Interviewer: What is the target?

Designer: A CARD domain-containing protein from the Parcubacteria group, possibly just one domain of it.

Interviewer: We start with these sequences.

Target: MAKEISNNEILTAIKENQKAIKENSNTIKESQNAIAENQKEIKEMRADSQEILEAINAFSGETDKRFAKLENKVNSLPDKNYLDEKLSDLRGDLVVLTRKEDTKVKKLVKIMKKRKLLNDNEVKEIMSMEPFPQLSL

Minibinder, 93 residues: GKKKKEKDKKKLVKKLKQYVKDSKENTKYAMQIFDTIQEIQKADDNDDDDDDILELLEKLVEHAEKFIKFYKEYVEPTWEPLWKQFIKVIKDD

Folding the sequences together gives this model.
């Protein structure tokens, strides 16, 4: 004789399924929010990359101009303030450029860690390279 | 499949490590620029000979050119393949 399933066993199974469905729905919602956040960060990284390329080209052009001006001024060196100002401006532009690169790399590493594309050892290895050490003005 | 996803993830990590290595090398040229700026400012403060300051300015130009050249030849071209691989991996995830 086949064993009959009680109404209480059926009701319990239905409640367990309803709970699982709710938990899955919450997991999907959390995943959708994470995807939206990642899409925003990805868009910012595209903008950061374009901004860095533009900054490199501007730095190259400005460096050429500043060096030509500095060479002309060296032969008439009564103006220490001009030399100090232009060297400080060059240093500042380079610091800004390297900090933007550092930020871009750290954003990518952060996203990859969140998505478990990097383990803790890999994050340590990459960060130990210190490609952008703290730079002072 | 699963094997392909793991291969794509390993490829992504490899590209990231290469980009970071290239960025570190490029930062060495940035540090040389900073050091040379400091040398020039010290020499200028000490009223060193104009020929010595001009030599340091030429050294500064050389370091700046190496920084820009290395970035354009190694750092920038490594970014686009890394970005594309990253997008591929997160779309499959």
């Amino acid at each position: 004789m086949a064993k009959e399933i009680s109404n209480n066993e059926i009701l319990t199974a239905i409640k367990e399924n309803q709970k699982a469905i709710k938990e899955n729905s919450n997991t999907i919602k959390e995943s959708q929010n994470a995807i939206a956040e990642n899409q925003k960060e990805i868009k910012e990284m595209r903008a950061d990359s374009q901004e860095i390329l533009e900054a490199i080209n501007a730095f190259s052009g400005e460096t050429d101009k500043r060096f030509a001006k500095l060479e002309n001024k060296v032969n008439s060196l009564p103006d220490k303030n001009y030399l100090d100002e232009k060297l400080s401006d060059l240093r500042g532009d380079l610091v800004v450029l390297t900090r933007k690169e550092d930020t871009k790399v750290k954003k990518l590493v952060k996203i990859m860690k969140k998505r478990k594309l990097l383990n803790d050892n890999e994050v340590k290895e990459i960060m130990s390279m210190e490609p952008f050490p703290q730079l002072s003005l | 499949g699963k094997k392909k996803k793991e291969k794509d993830k390993k490829k992504l990590v490899k590209k990231l490590k290469q980009y970071v290595k290239d960025s570190k090398e490029n930062t060495k040229y940035a540090m040389q620029i900073f050091d040379t700026i400091q040398e020039i400012q010290k020499a200028d403060d000490n009223d060193d000979d104009d020929d010595d300051i001009l030599e340091l300015l030429e050294k500064l130009v050389e370091h700046a050119e190496k920084f820009i050249k290395f970035y354009k030849e190694y750092v920038e071209p490594t970014w686009e393949p890394l970005w594309k691989q990253f997008i591929k991996v997160i779309k499959d995830d």

Where is the site?

Designer: The binder's two helices lie along a mostly helical stretch of the target, from I42 to L135. The structures are models, so every effect on binding is a prediction, not a measurement.

Interviewer: Call the best design so far the template. Mutations are in the binder, and the residues they touch are the target's. What about L12Q, F34M and I37M? L12 touches M112, F34 touches R91, L94, V95 and L135, and I37 touches L87, L90 and R91.

Designer: The mutant underperforms the template badly in silico, with no reliable placement on the target. Losing an aromatic ring and branched hydrophobic side chains may loosen the fit, but the mutations can't be separated.

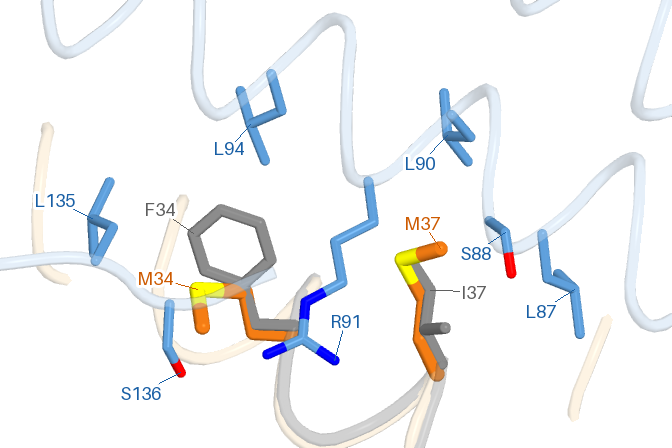
F34M and I37M overlaid on the template's pose near target L87, L90, R91 and L94, with old side chains gray, new ones orange and target residues blue. In every panel, a dashed line is a polar contact in that particular model; the text counts only contacts that most of the models share.

Interviewer: And I40Y with L60Y? I40 rests against L83 and L87, and L60 against F67 and L90.

Designer: In silico, this underperforms by a wide margin, and its position is uncertain. Tyrosines may be too bulky or polar for these hydrophobic patches.

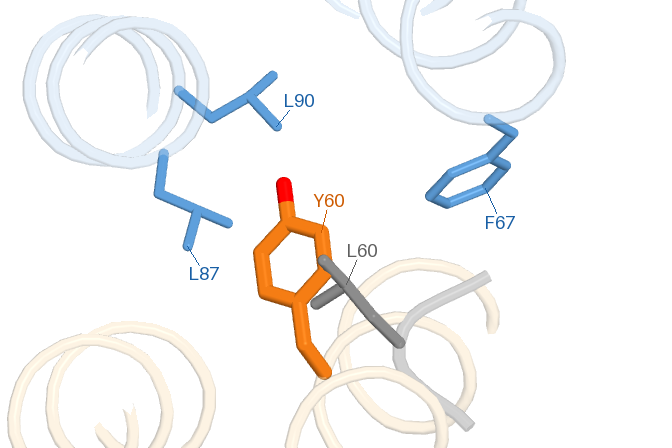
L60Y with target F67, L87 and L90.

Interviewer: Take L16V, W79H and D93L. L16 meets M112, L118 and I126. W79 touches M45, K104 and L108 and hydrogen-bonds to S49, while D93 forms a salt bridge with R115.

Designer: They underperform severely in silico, leaving no dependable model of the complex. Reduced hydrophobic surface or the missing charge could be responsible.

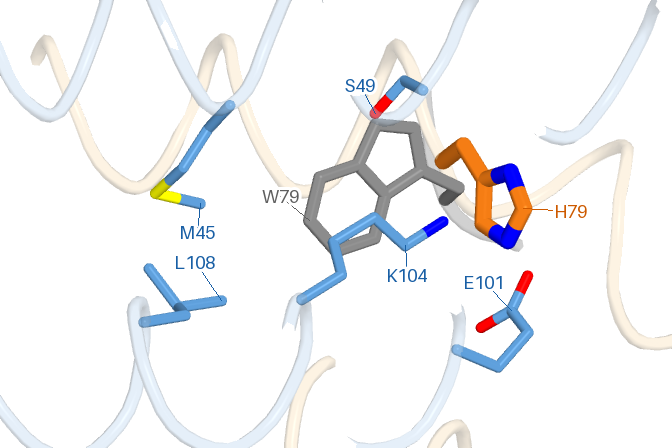
W79H overlaid on the template's pose near target M45, S49, K104 and L108.

Interviewer: What about I33V and L60K? I33 touches L94, and L60 lies against F67 and L90.

Designer: This mutant also greatly underperforms in silico, without a trustworthy binding arrangement. Burying lysine's charge among hydrophobic residues is probably costly, though the shorter valine could contribute.

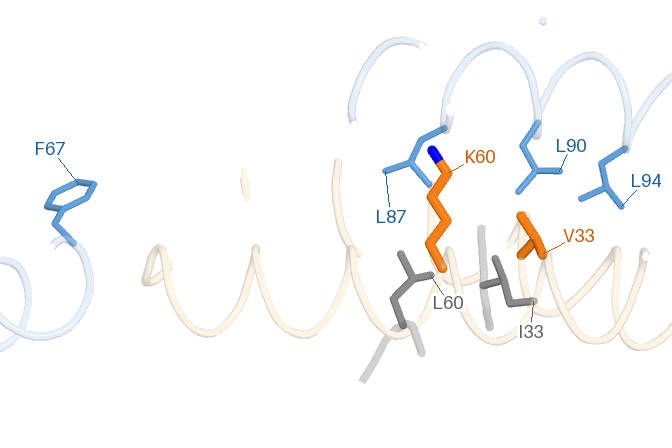
L60K and I33V with target F67, L87, L90 and L94.

Interviewer: How about D50K and A64V? D50 touches L77, and A64 faces F67.

Designer: The pair outperforms the template in silico and is carried forward. K50 reaches V74, L77 and P78, while V64 adds T63 to its contact with F67. Both larger side chains plausibly fill spare room.

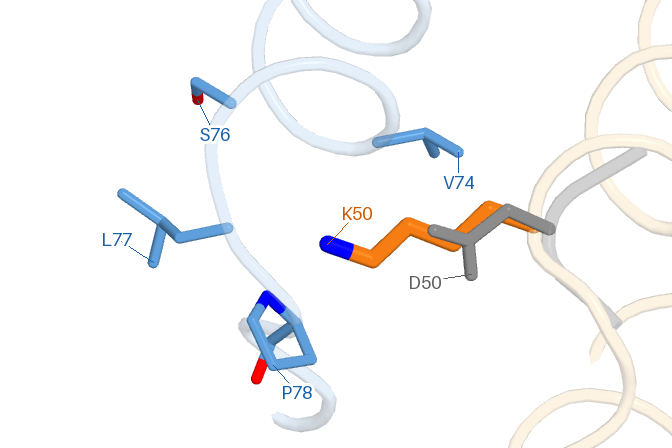
D50K with target V74, L77 and P78.

Interviewer: Then V61K and E76F, where V61 contacts F67 and E76 contacts L53?

Designer: This outperforms in silico and becomes the template. Both positions keep their partners. Phenylalanine should suit the target's nonpolar L53 better than glutamate does, and lysine's carbon chain can still lie against F67, but either could explain the gain.

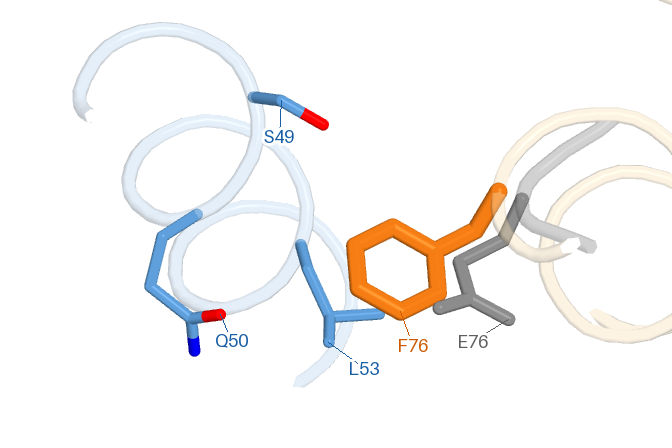
E76F with target S49, Q50 and L53.

Interviewer: Consider D44I and E80K. D44 touches K80 and L83, and E80 forms a salt bridge with R46.

Designer: The mutant ties in silico, so the template stays. I44 keeps the same neighbors, while the binder's K80 finds no lasting partner. The salt bridge seems dispensable, unless isoleucine compensates.

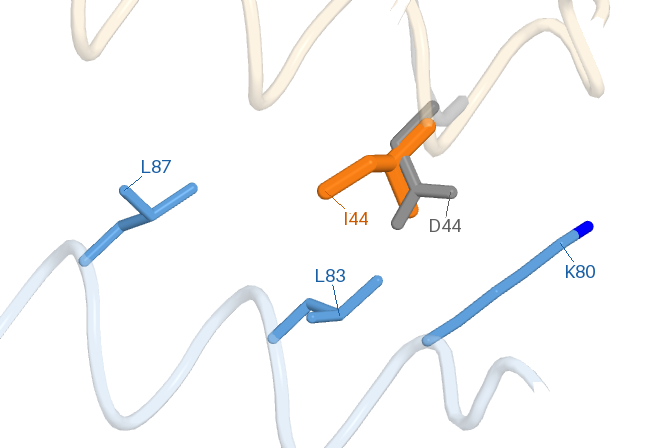
D44I with target K80, L83 and L87.

Interviewer: And K24M with F67Y? K24 lies on M129 and P131, and the binder's F67 on I56, F59 and L94.

Designer: They match the template in silico. M24 touches M129 and E130, and Y67 retains the ring's partners, which suggests room for a hydroxyl.

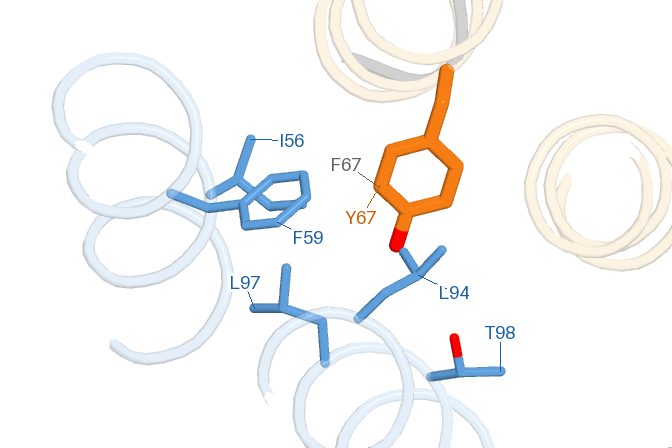
F67Y with target I56, F59 and L94.

Interviewer: What of K17F, K24V and W83M? K17 pairs with E125, K24 touches M129 and P131, and W83 covers I42, M45 and R46.

Designer: In silico, little changes. F17 trades the salt bridge for contact with L118, E122 and I126. V24 keeps its neighbors, and M83 meets I42, R46 and L108. New hydrophobic contacts may offset the losses.

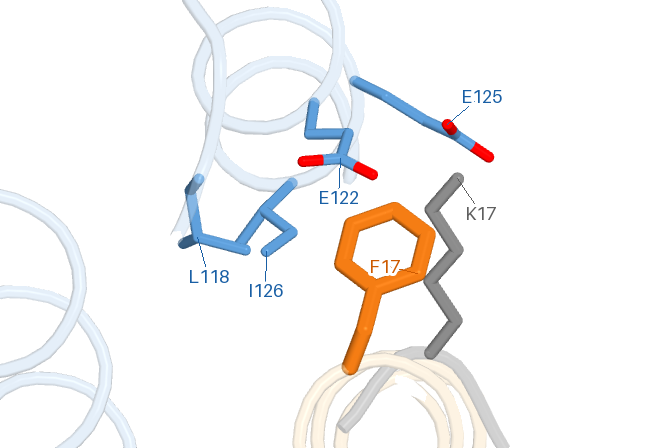
K17F with target L118, E122, E125 and I126.

Interviewer: Suppose we reverse charges with K9E and K61E. K9 touches L117, and K61 touches F67.

Designer: The result is level in silico. Both contacts survive, although E61 sits near the acidic D64 and E71. Charge appears to matter little at these positions.

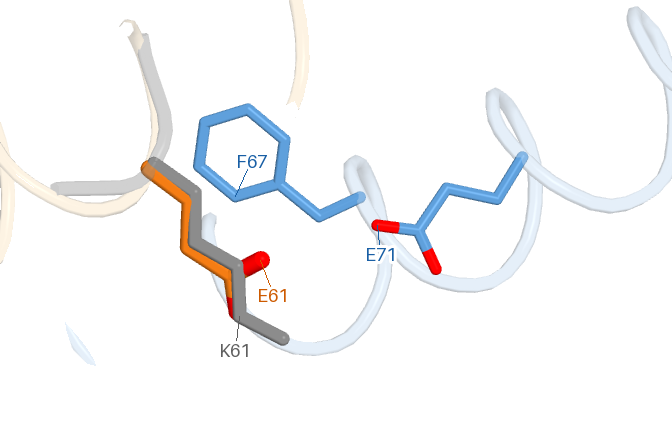
K61E with target F67 and E71.

Interviewer: And A30M with K61L? A30 faces L94, and K61 lies against F67.

Designer: Again the mutant keeps pace in silico. M30 touches T98 instead, and L61 stays on F67. Extra hydrophobicity brings no evident benefit here.

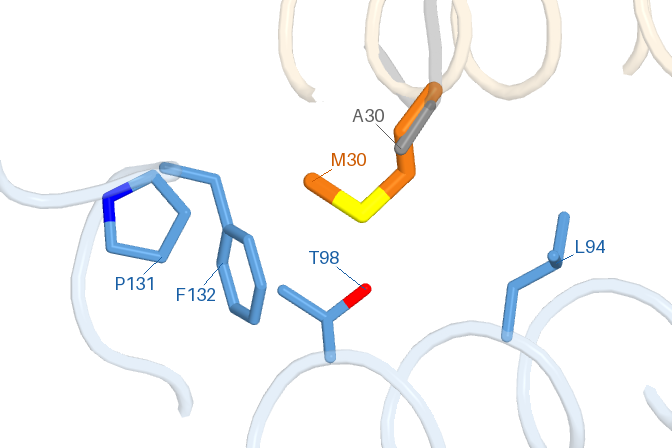
A30M with target L94 and T98.

Interviewer: How do Q41V and W79M fare? Q41 hydrogen-bonds to D84, and W79 touches S49, K104 and L108.

Designer: About even with the template in silico. V41 only grazes D84 and L87, and M79 retains just K104. The thinner contacts don't explain why the mutant holds up.

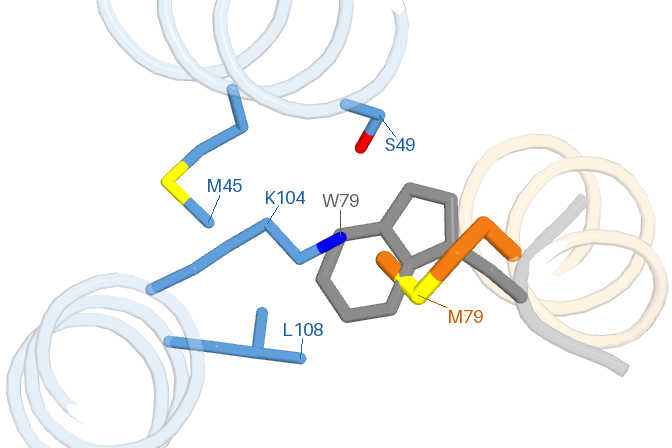
W79M with target M45, S49, K104 and L108.

Interviewer: What about Q41Y and W79D, replacing that same D84 hydrogen bond and the ring against S49, K104 and L108?

Designer: That combination underperforms heavily in silico. Y41 rests on D84 and L87 and hydrogen-bonds to the S88 backbone, but D79 has no stable contact. Since methionine is tolerated at 79 and histidine appears in another poor mutant, the position may need a sizable hydrophobic side chain.

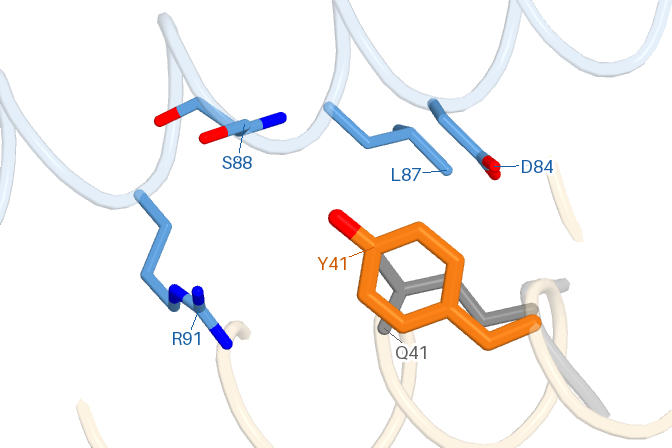
Q41Y with target D84, L87, S88 and R91.

Interviewer: Take L60F and I90E. L60 touches F67 and L90, while I90 touches I42 and R115.

Designer: In silico, the mutant underperforms by far. F60 contacts T63 and L90 but loses F67, and E90 forms a salt bridge with R115 but loses I42. Every L60 replacement so far fares poorly, suggesting a snug fit for leucine, though each comes with another mutation.

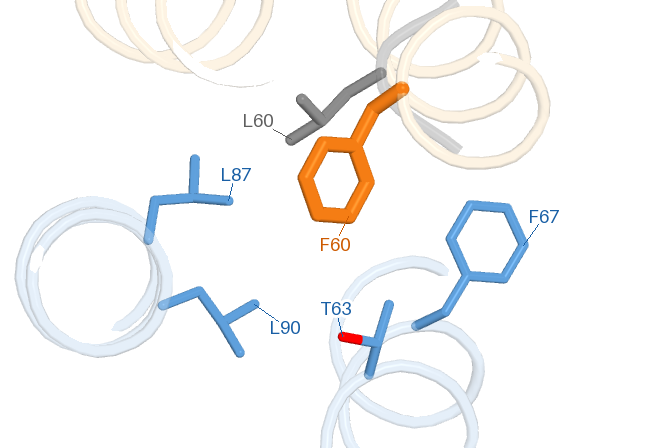
L60F with target T63, F67, L87 and L90.

Interviewer: And K50P with E80L? K50 touches V74 and hydrogen-bonds to the N75 backbone, and E80 pairs with R46.

Designer: They underperform sharply in silico. P50 hardly reaches V74, while L80 lies on M45 and R46. The salt bridge is also absent in the neutral E80K mutant, so I suspect proline, which loses lysine's reach and can disturb a helix.

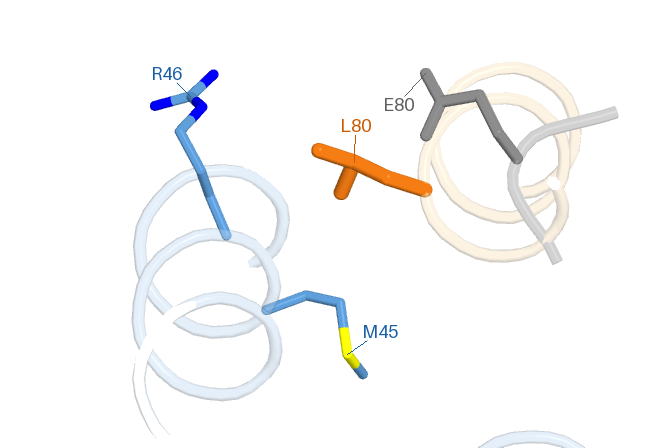
E80L with target M45 and R46.

Interviewer: What about L12T, I68E and E80K? L12 touches M112, I68 touches F59 and S60, and E80 pairs with R46.

Designer: They perform on a par with the template in silico. T12 keeps M112, and the binder's K80 again lacks a partner. E68 keeps its neighbors and hydrogen-bonds to S60 and T63, perhaps offsetting the cost of its charge.

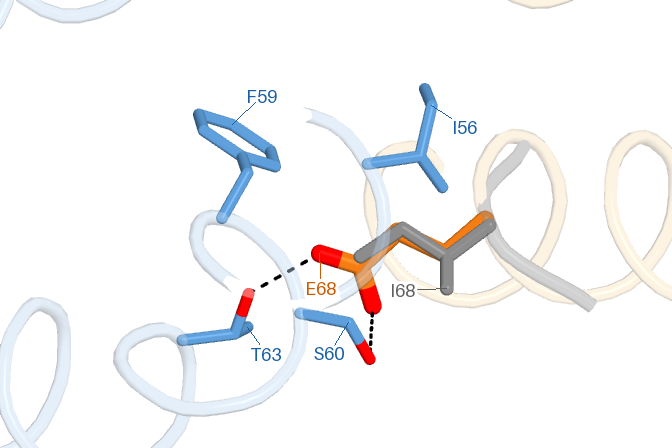
I68E with target F59, S60 and T63.

Interviewer: And L57T with I68V? L57 contacts L70, and I68 contacts F59 and S60.

Designer: This one underperforms in silico. T57 shifts to F67, and V68 touches I56 and S60 but loses F59. The shorter side chains probably leave gaps.

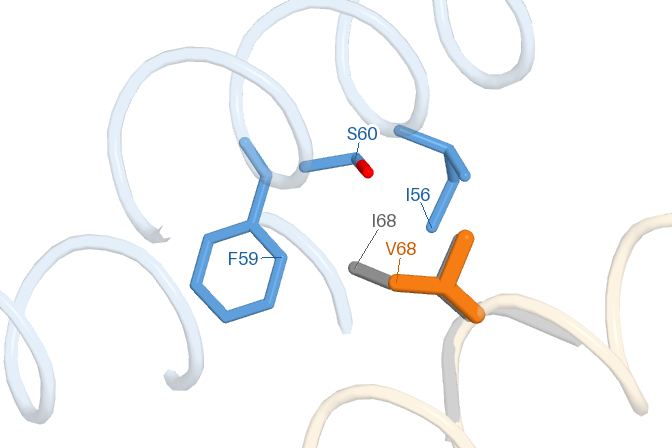
I68V with target I56, F59 and S60.

Interviewer: Consider K24V, D44L and E58R. K24 touches M129 and P131, D44 touches K80 and L83, and E58 sits near the like-charged E71.

Designer: The mutant outperforms in silico and becomes the template. V24 keeps its partners, L44 rests on L83, and R58 just brushes E71. Less repulsion and a better hydrophobic match may both help. K24V also appears in a neutral mutant, and no mutation can take sole credit.

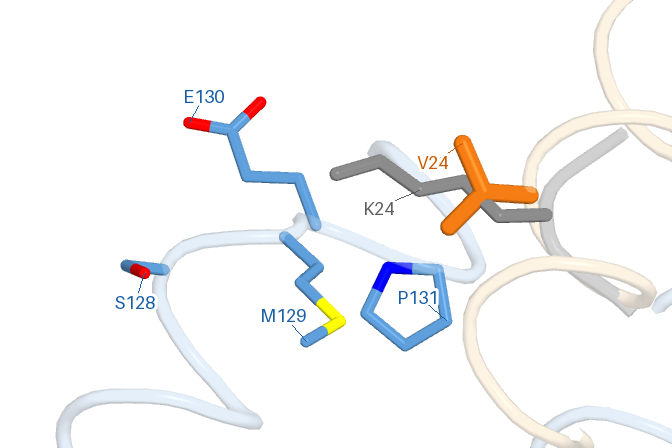
K24V with target M129, E130 and P131.

Interviewer: Which design is best overall?

Designer: That one, carrying K24V, D44L, D50K, E58R, V61K, A64V and E76F. It far outperforms the starting design in silico, with a confidently modeled interface.

Its sequence is: GKKKKEKDKKKLVKKLKQYVKDSVENTKYAMQIFDTIQEIQKALDNDDDKDDILELLRKLKEHVEKFIKFYKEYVFPTWEPLWKQFIKVIKDD

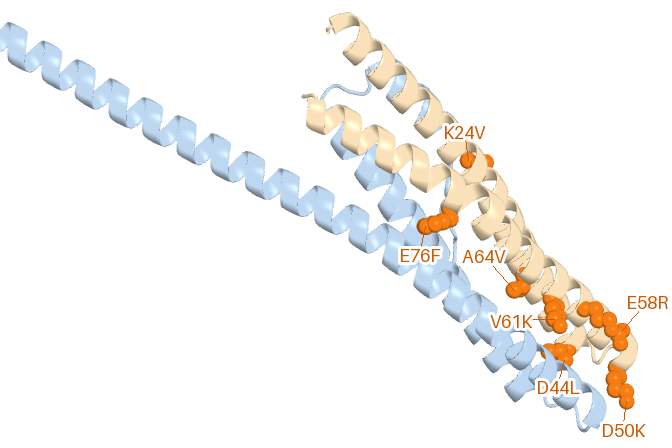
The final complex, with the target pale blue, the binder pale orange and side chains that differ from the start as orange spheres.

Interviewer: So what does this target want from a binder?

Designer: The predictions favor a long hydrophobic face, though the evidence comes from combined mutations. In the middle, binder F34, I37 and I40 cover the target's L87-to-V95 stretch, while L57, L60 and V64 meet target F59, F67, L70 and L90. Binder position 67 suits an aromatic ring. At one end, binder L16, W79, W83 and F86 cover the patch around target I42, L108 and M112, with methionine tolerated at 79 or 83.

The improved designs also have nonpolar side chains at binder 24, 44 and 76, lysine at 50, and arginine at 58 near target E71. Binder positions 9 and 61 accept either charge.

The predictions argue against rings or charge at binder 60, aspartate or histidine at 79, proline at 50, and shortening 57 and 68 together. They generally favor preserving close hydrophobic contact over gaining a salt bridge.